The target is a putative pre-16S rRNA nuclease from Pseudomonadota.

Target sequence: MPEPAGTLLGIDFGLRTVGLAVGHHLTGSARPLEPIRYRDTDSLMEQLDDVLSQWRPALLVIGLPLGGDGDESDMSRRVRDFASRLAKRHDAIDIRFHDERLTSHAAAEHHASRRQQGRAKRRDAERLDSVAASLILESWMGEHP

Starting minibinder: MKTKAQVLKEIEDLLFFYMWLYGKLMIRLEANGNDENIKKKIRKILKDMEYYEEQYRKTEALP

The predicted pose of the binder on its target:
Amino acid sequence: MPEPAGTLLGIDFGLRTVGLAVGHHLTGSARPLEPIRYRDTDSLMEQLDDVLSQWRPALLVIGLPLGGDGDESDMSRRVRDFASRLAKRHDAIDIRFHDERLTSHAAAEHHASRRQQGRAKRRDAERLDSVAASLILESWMGEHP
Amino acid sequence: MKTKAQVLKEIEDLLFFYMWLYGKLMIRLEANGNDENIKKKIRKILKDMEYYEEQYRKTEALP
């Protein structure tokens, strides 16, 4: 079956939680999905299988938390290990990293808007990690129109 | 009367819905082999997505 070329998935890898967002290349917009909470790598990978089966993205964009000078950090090395495991499991998927230092302008504006709206009505705290994933994905799409 | 921004938002909502629906049908196709009725539905969704992508481009280009 042919696949749509426009679906992207954004990933904000964390030690206990992985934030997720789906995006469309033409609109340049991303929407947060339910984040994954996990205790071990196998459980994480099984939950990611389900997400990838549902959204079938043409591209994954994973945030890469480099140090301020562009050097690797402890967390950036963990992200690369995560991406390597994911690529072995899903060898047909194109995976790109996005330097999280590049998200600062869009992230600040989007984050501020969300904070003004969110707290009074809902338990949106459950999706905060996925808001980060959406900002990563939107920043990447802004640099790759 | 709808504004440009409202039309773009409506098309965006449709595109995200079609992205989700495509995945649901692909999961069903994999569970049911090469069912031609499911494939036909998927082909129609892909054509509808292309149509709405073009409508998005046209609307965005309006003054």

All structures and outcomes here are computed rather than measured, and real binding may differ.

## Design 1

Mutating binder tyrosine 22 to histidine and tyrosine 56 to tryptophan is predicted to boost binding. In helix 1, His22 keeps the hydrogen bond to the target's Pro2 backbone but leaves target Arg56. In helix 2, Trp56 covers target Leu26 and Thr27 as tyrosine did, perhaps more fully. Either could be responsible, and the pair becomes the reference, the design to beat.

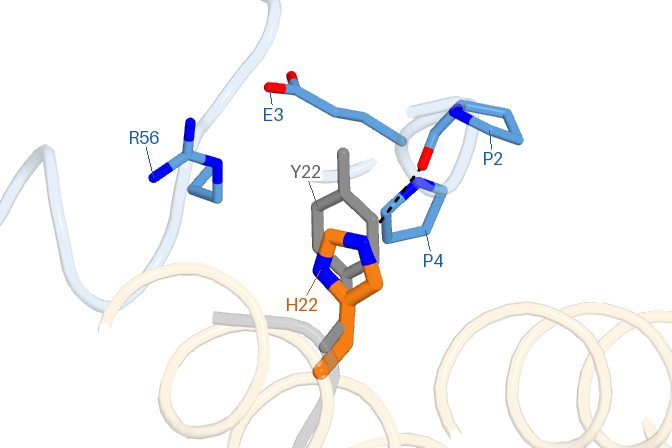
Tyrosine 22 to histidine near Pro2, Glu3, Pro4 and Arg56, with the old side chain gray, the new orange and the target blue. These views use one predicted model apiece and draw its polar contacts as dashes; the text follows the consensus of the predictions, so the two can differ.

## Design 2

Leucine 15 to histidine, leucine 29 to lysine and glutamate 30 to tyrosine, all in helix 1, underperform badly in silico. The original residues meet target His24, Met1 and Arg56, respectively. Sacrificing two hydrophobic contacts and a salt bridge is plausibly costly, but the variant cannot be placed reliably enough to tell.

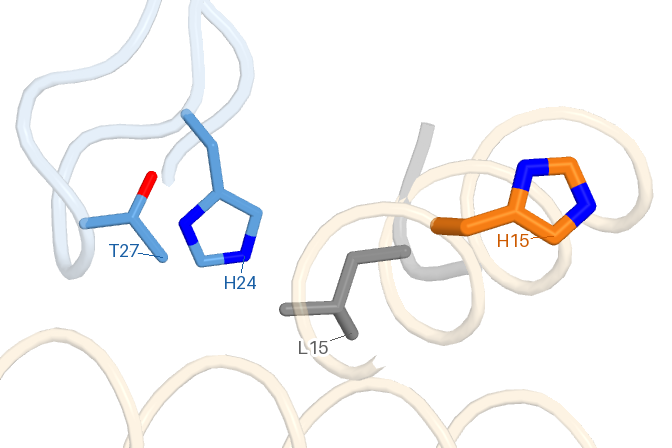
Leucine 15 to histidine, overlaid on the earlier pose, near target His24 and Thr27.

## Design 3

In helix 2, lysine 39 to tyrosine, leucine 46 to methionine and methionine 49 to leucine are expected to hurt severely. These positions hold the target's N-terminal Met1, Pro2 and Pro4 in the reference. Now the binder sits differently and none makes a lasting contact, suggesting that shape matters as well as hydrophobicity.

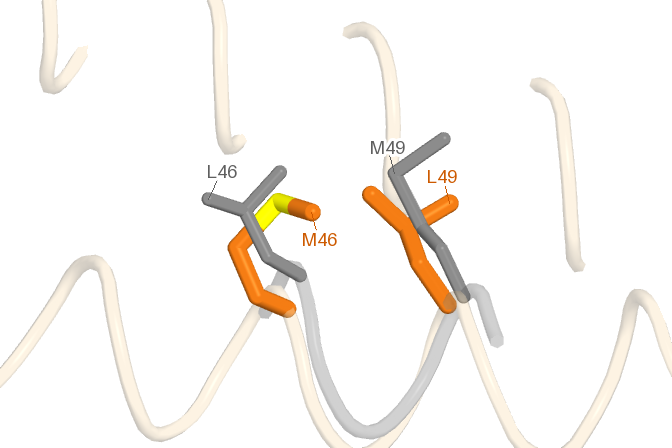
Leucine 46 to methionine and methionine 49 to leucine, with the old binder overlaid on the new pose.

## Design 4

Lysine 24 to asparagine with glutamate 53 to tryptophan is predicted to diminish binding sharply. The binder loses hydrogen bonds from both helices, Lys24 to target Gln54 and Glu53 to target His24. It shifts, leaving Asn24 grazing target Ser29 and Trp53 without a consistent partner.

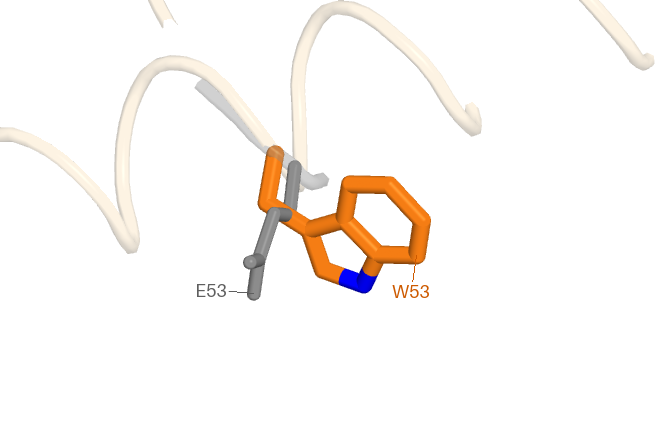
Glutamate 53 to tryptophan, with the old binder overlaid on the new pose.

## Design 5

Aspartate 13 to asparagine plus glutamate 60 to lysine outperforms the reference in silico and replaces it. Binder Asn13 trades a salt bridge with target Arg31 for a hydrogen bond, position 60 stays off the interface, and binder His22 loses its backbone bond. These contacts do not explain the gain, though the more positive overall charge might contribute.

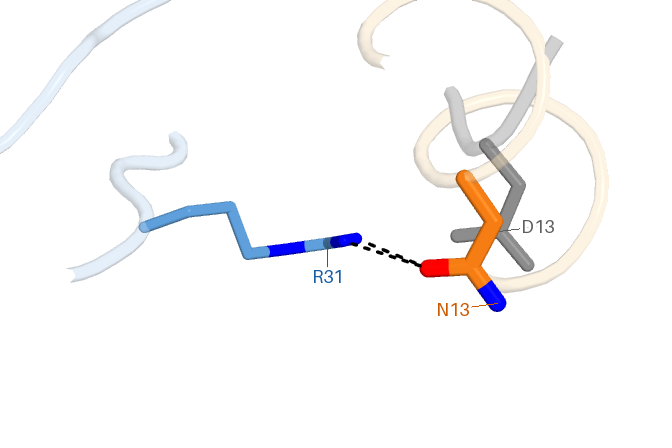
Aspartate 13 to asparagine beside target Arg31.

## Design 6

Methionine 26 to lysine, together with tryptophan 56 back to tyrosine, is expected to hurt. Binder Lys26 gains a salt bridge to target Glu3, but abandons Met1 and brings a positive charge near the target's Arg56. Binder Tyr56 keeps the same partners with a smaller ring. The new ion pair evidently does not offset the costs.

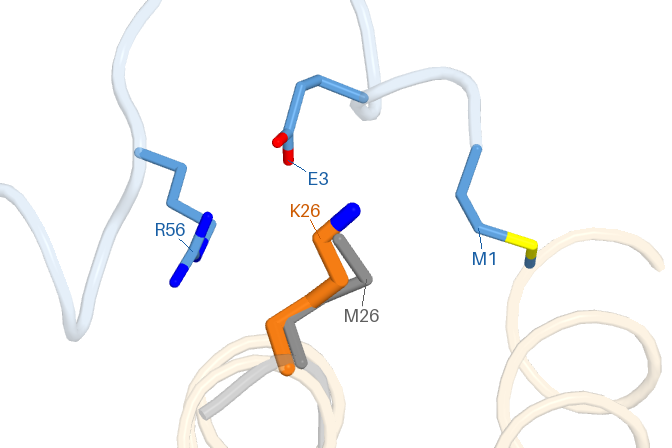
Methionine 26 to lysine near target Met1, Glu3 and Arg56.

## Design 7

With glutamate 12 to arginine and phenylalanine 16 to histidine, the design underperforms by a wide margin in silico. Binder Phe16 normally spreads from helix 1 across the target's strands, touching Val22, Gly23, Ser29, Ala30 and Arg31. The smaller, more polar histidine retains only Arg31, a likely cause, although binder residue 12 also moves from target Thr27 to Ser29.

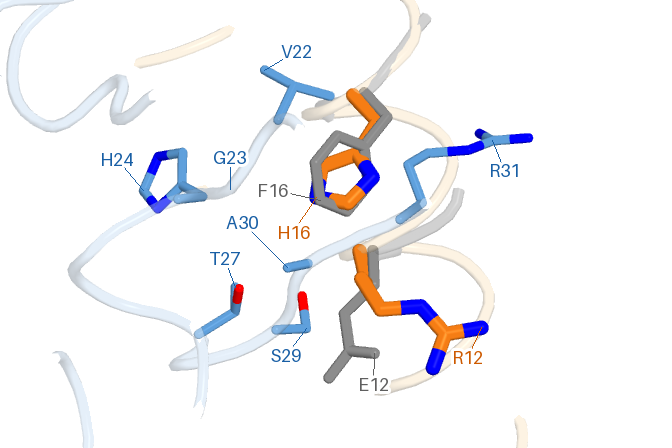
Phenylalanine 16 to histidine and glutamate 12 to arginine near target Val22, Thr27, Ser29 and Arg31.

## Design 8

Methionine 26 to arginine, isoleucine 45 to alanine and tyrosine 51 to phenylalanine are predicted to boost binding, giving a new reference. Like lysine, binder Arg26 pairs with target Glu3 and sits near the like-charged Arg56. However, it also preserves the Met1 contact and hydrogen-bonds to the Pro2 backbone, probably thanks to its reach and multiple donors. The two helix 2 mutations make no persistent target contact but could contribute indirectly.

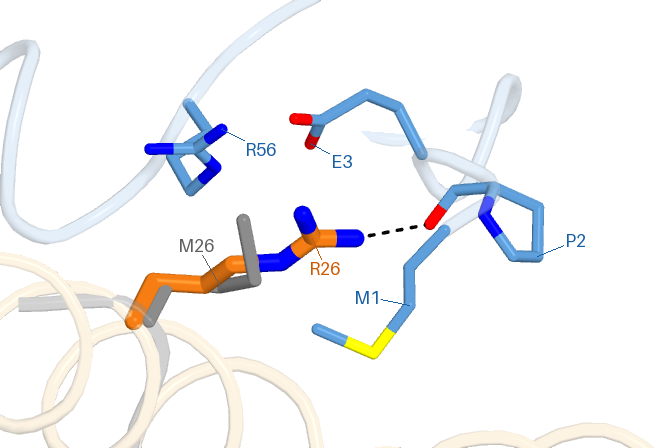
Methionine 26 to arginine among target Met1, Pro2, Glu3 and Arg56.

## Design 9

Phenylalanine 16 to tryptophan and lysine 24 to phenylalanine are expected to hurt greatly. Binder Trp16 retains only target Val22 and Arg31, as though too bulky to settle onto the strands. Binder Phe24 cannot hydrogen-bond to target Gln54 and hardly reaches it, while binder Leu15 comes off target His24.

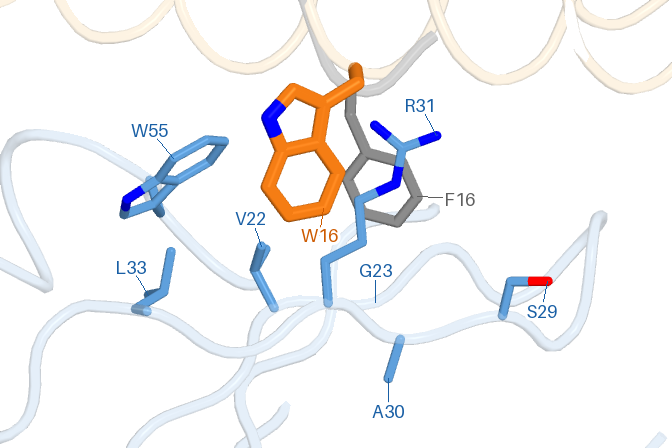
Phenylalanine 16 to tryptophan near target Val22, Gly23, Ser29, Ala30 and Arg31.

## Design 10

Leucine 15 to alanine with tryptophan 56 to phenylalanine underperforms heavily in silico. Binder Ala15 seems too short to reach target His24, while Phe56 still meets target Leu26 and Thr27. Both mutations remove hydrophobic surface from one region, which may explain the drop.

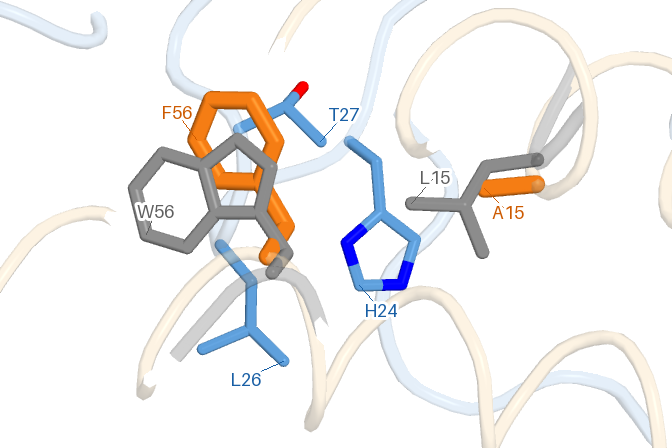
Tryptophan 56 to phenylalanine and leucine 15 to alanine near target His24, Leu26 and Thr27.

## Design 11

Changing phenylalanine 16 to glutamine and lysine 24 to aspartate is predicted to diminish binding drastically. No dependable pose emerges. Presumably the binder misses both its ring against the target's strands and the long donor that reaches target Gln54.

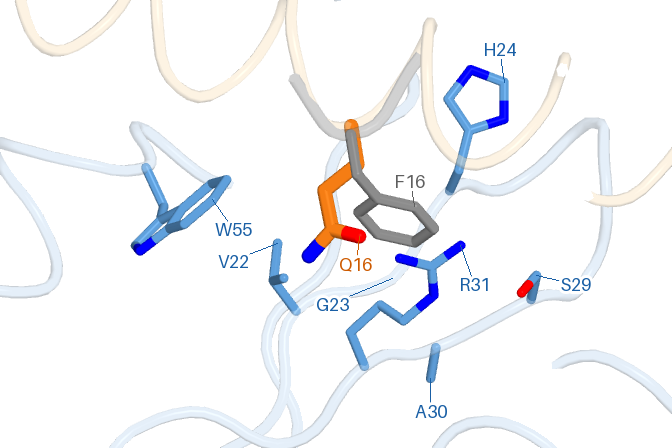
Phenylalanine 16 to glutamine, overlaid on the earlier pose, near target Val22, Gly23 and Arg31.

## Design 12

Glutamate 12 to tyrosine, asparagine 13 to glutamine and isoleucine 42 to phenylalanine are expected to hurt badly. All three enlarge interface residues, which previously met target Thr27, Arg31 and Met1, respectively. Crowding is possible, but the binder's placement is too uncertain to say.

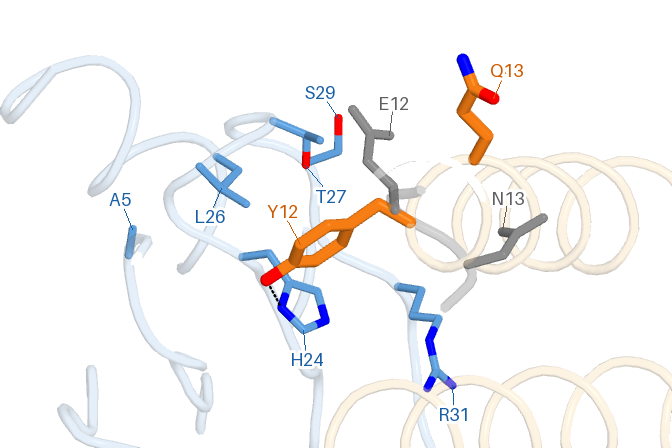
Glutamate 12 to tyrosine and asparagine 13 to glutamine near target Thr27, Ser29 and Arg31.

## Design 13

Phenylalanine 16 to tyrosine plus glutamate 53 to glutamine underperforms in silico. Binder Tyr16 adds a hydrogen bond to the target's Ser29 backbone but loses Ala30, and binder Leu15 leaves target His24. Binder Gln53 keeps glutamate's contacts, including the bond to that histidine. Either disturbed packing or the lost charge could be responsible.

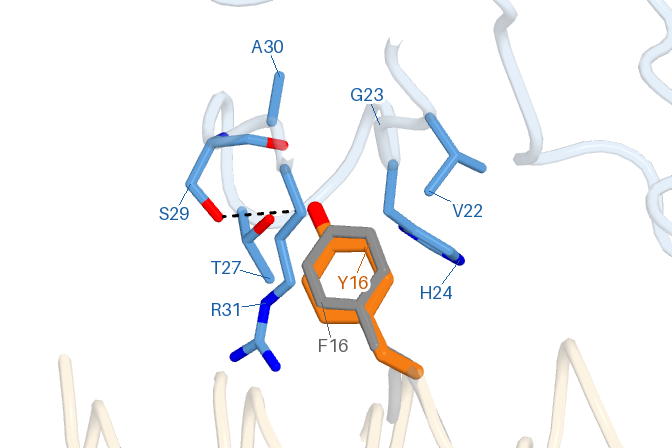
Phenylalanine 16 to tyrosine near target Val22, Gly23, Ser29, Ala30 and Arg31.

## Design 14

Methionine 19 to asparagine, leucine 46 to isoleucine and tryptophan 56 to glutamine are predicted to diminish binding steeply. In the reference, binder Met19 nestles among target Thr7, His24 and Trp55, and Leu46 rests against target Pro2 and Pro4. Making positions 19 and 56 polar probably strips away useful packing, though there is no trustworthy pose to inspect.

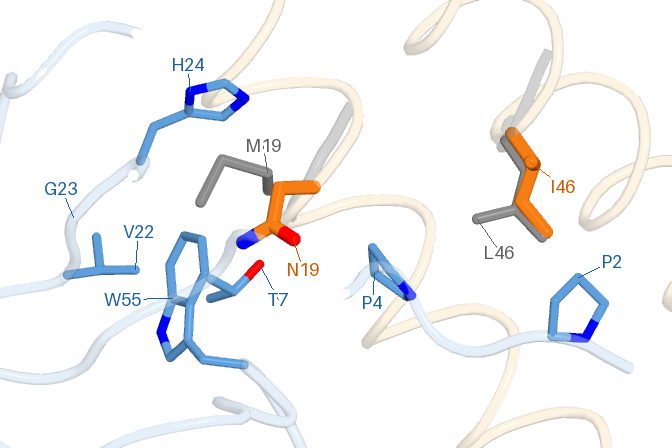
Methionine 19 to asparagine and leucine 46 to isoleucine, overlaid on the earlier pose, near target Pro2, Pro4, Thr7, His24 and Trp55.

## Design 15

Glutamate 12 to glycine with lysine 39 to histidine is expected to hurt. Glycine gives up target Thr27 and may loosen helix 1. Binder His39 still touches target Met1, but binder Arg26 and Leu46 both lose hold of neighbouring Pro2.

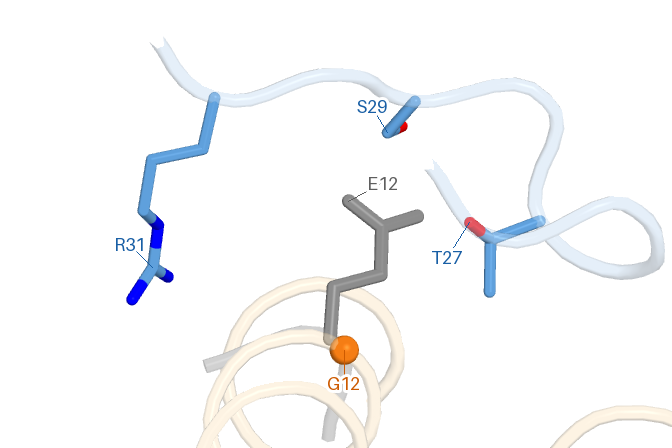
Glutamate 12 to glycine near target Thr27, Ser29 and Arg31.

## Design 16

The combination of tryptophan 20 to methionine, arginine 26 to glutamine and arginine 57 to isoleucine underperforms in silico. Binder Gln26 keeps only target Arg56, forfeiting Met1, Pro2 and Glu3, the most conspicuous loss. Binder Met20 retains the backbone hydrogen bond to target Gln54 and contact with Trp55, but no longer packs against that glutamine. Binder Ile57 still meets target Leu26.

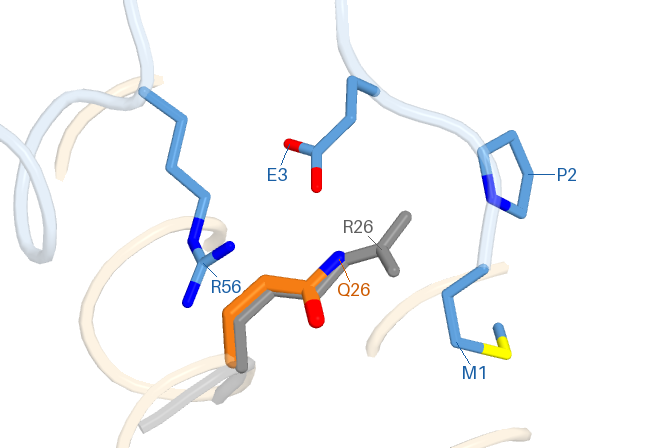
Arginine 26 to glutamine near target Met1, Pro2, Glu3 and Arg56.

## Design 17

Asparagine 13 to glutamine and glutamate 53 to tryptophan are predicted to diminish binding greatly. Binder Gln13 lets go of target Arg31. Binder Trp53 lies against target Leu26 and Thr27 but loses His24, as does binder Leu15. Extra aromatic surface appears a poor substitute for these hydrogen bonds.

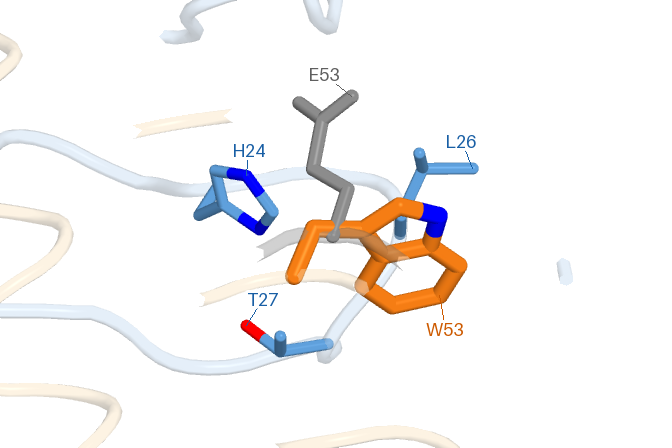
Glutamate 53 to tryptophan near target His24, Leu26 and Thr27.

## What the target wants

Design 8, which also carries the mutations of designs 1 and 5, is the best overall. It far outperforms the starting binder in silico, with a confidently modelled interface.

Its sequence: MKTKAQVLKEIENLLFFYMWLHGKLRIRLEANGNDENIKKKIRKALKDMEFYEEQWRKTKALP

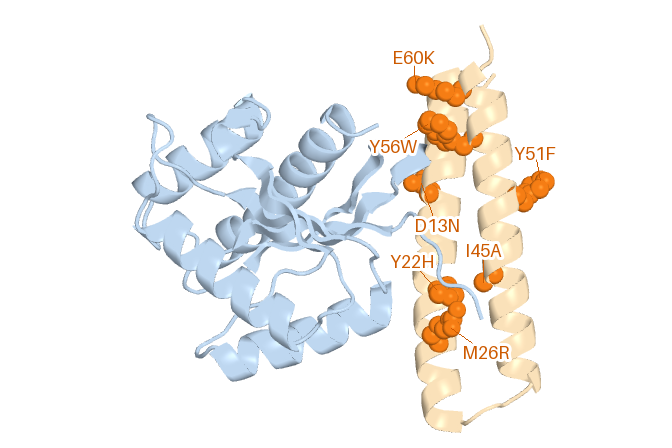
The final complex, with the target pale blue, the binder pale orange and side chains changed from the start as orange spheres.

Since mutations always come in groups, individual preferences are inferences. The predictions favor a hydrophobic centre on binder helix 1: Phe16 across the target's strands, Leu15 against target His24, and Met19 and Trp20 beside target Trp55. On helix 2, they favor Trp56 over target Leu26 and Thr27, and Ile42 and Leu46 along the target's N-terminus.

Around this, they favor polar side chains of suitable reach: binder Asn13 for target Arg31, Lys24 for Gln54, and Glu53 for His24. Binder Arg26 suits the target's N-terminal loop by combining packing, a backbone hydrogen bond and a salt bridge.

The changes to avoid, on these predictions, are replacing binder Phe16, even with another aromatic, shrinking the hydrophobic residues at 15, 19 or 56 or making them polar, and putting bulky rings where positions 24 and 53 form hydrogen bonds.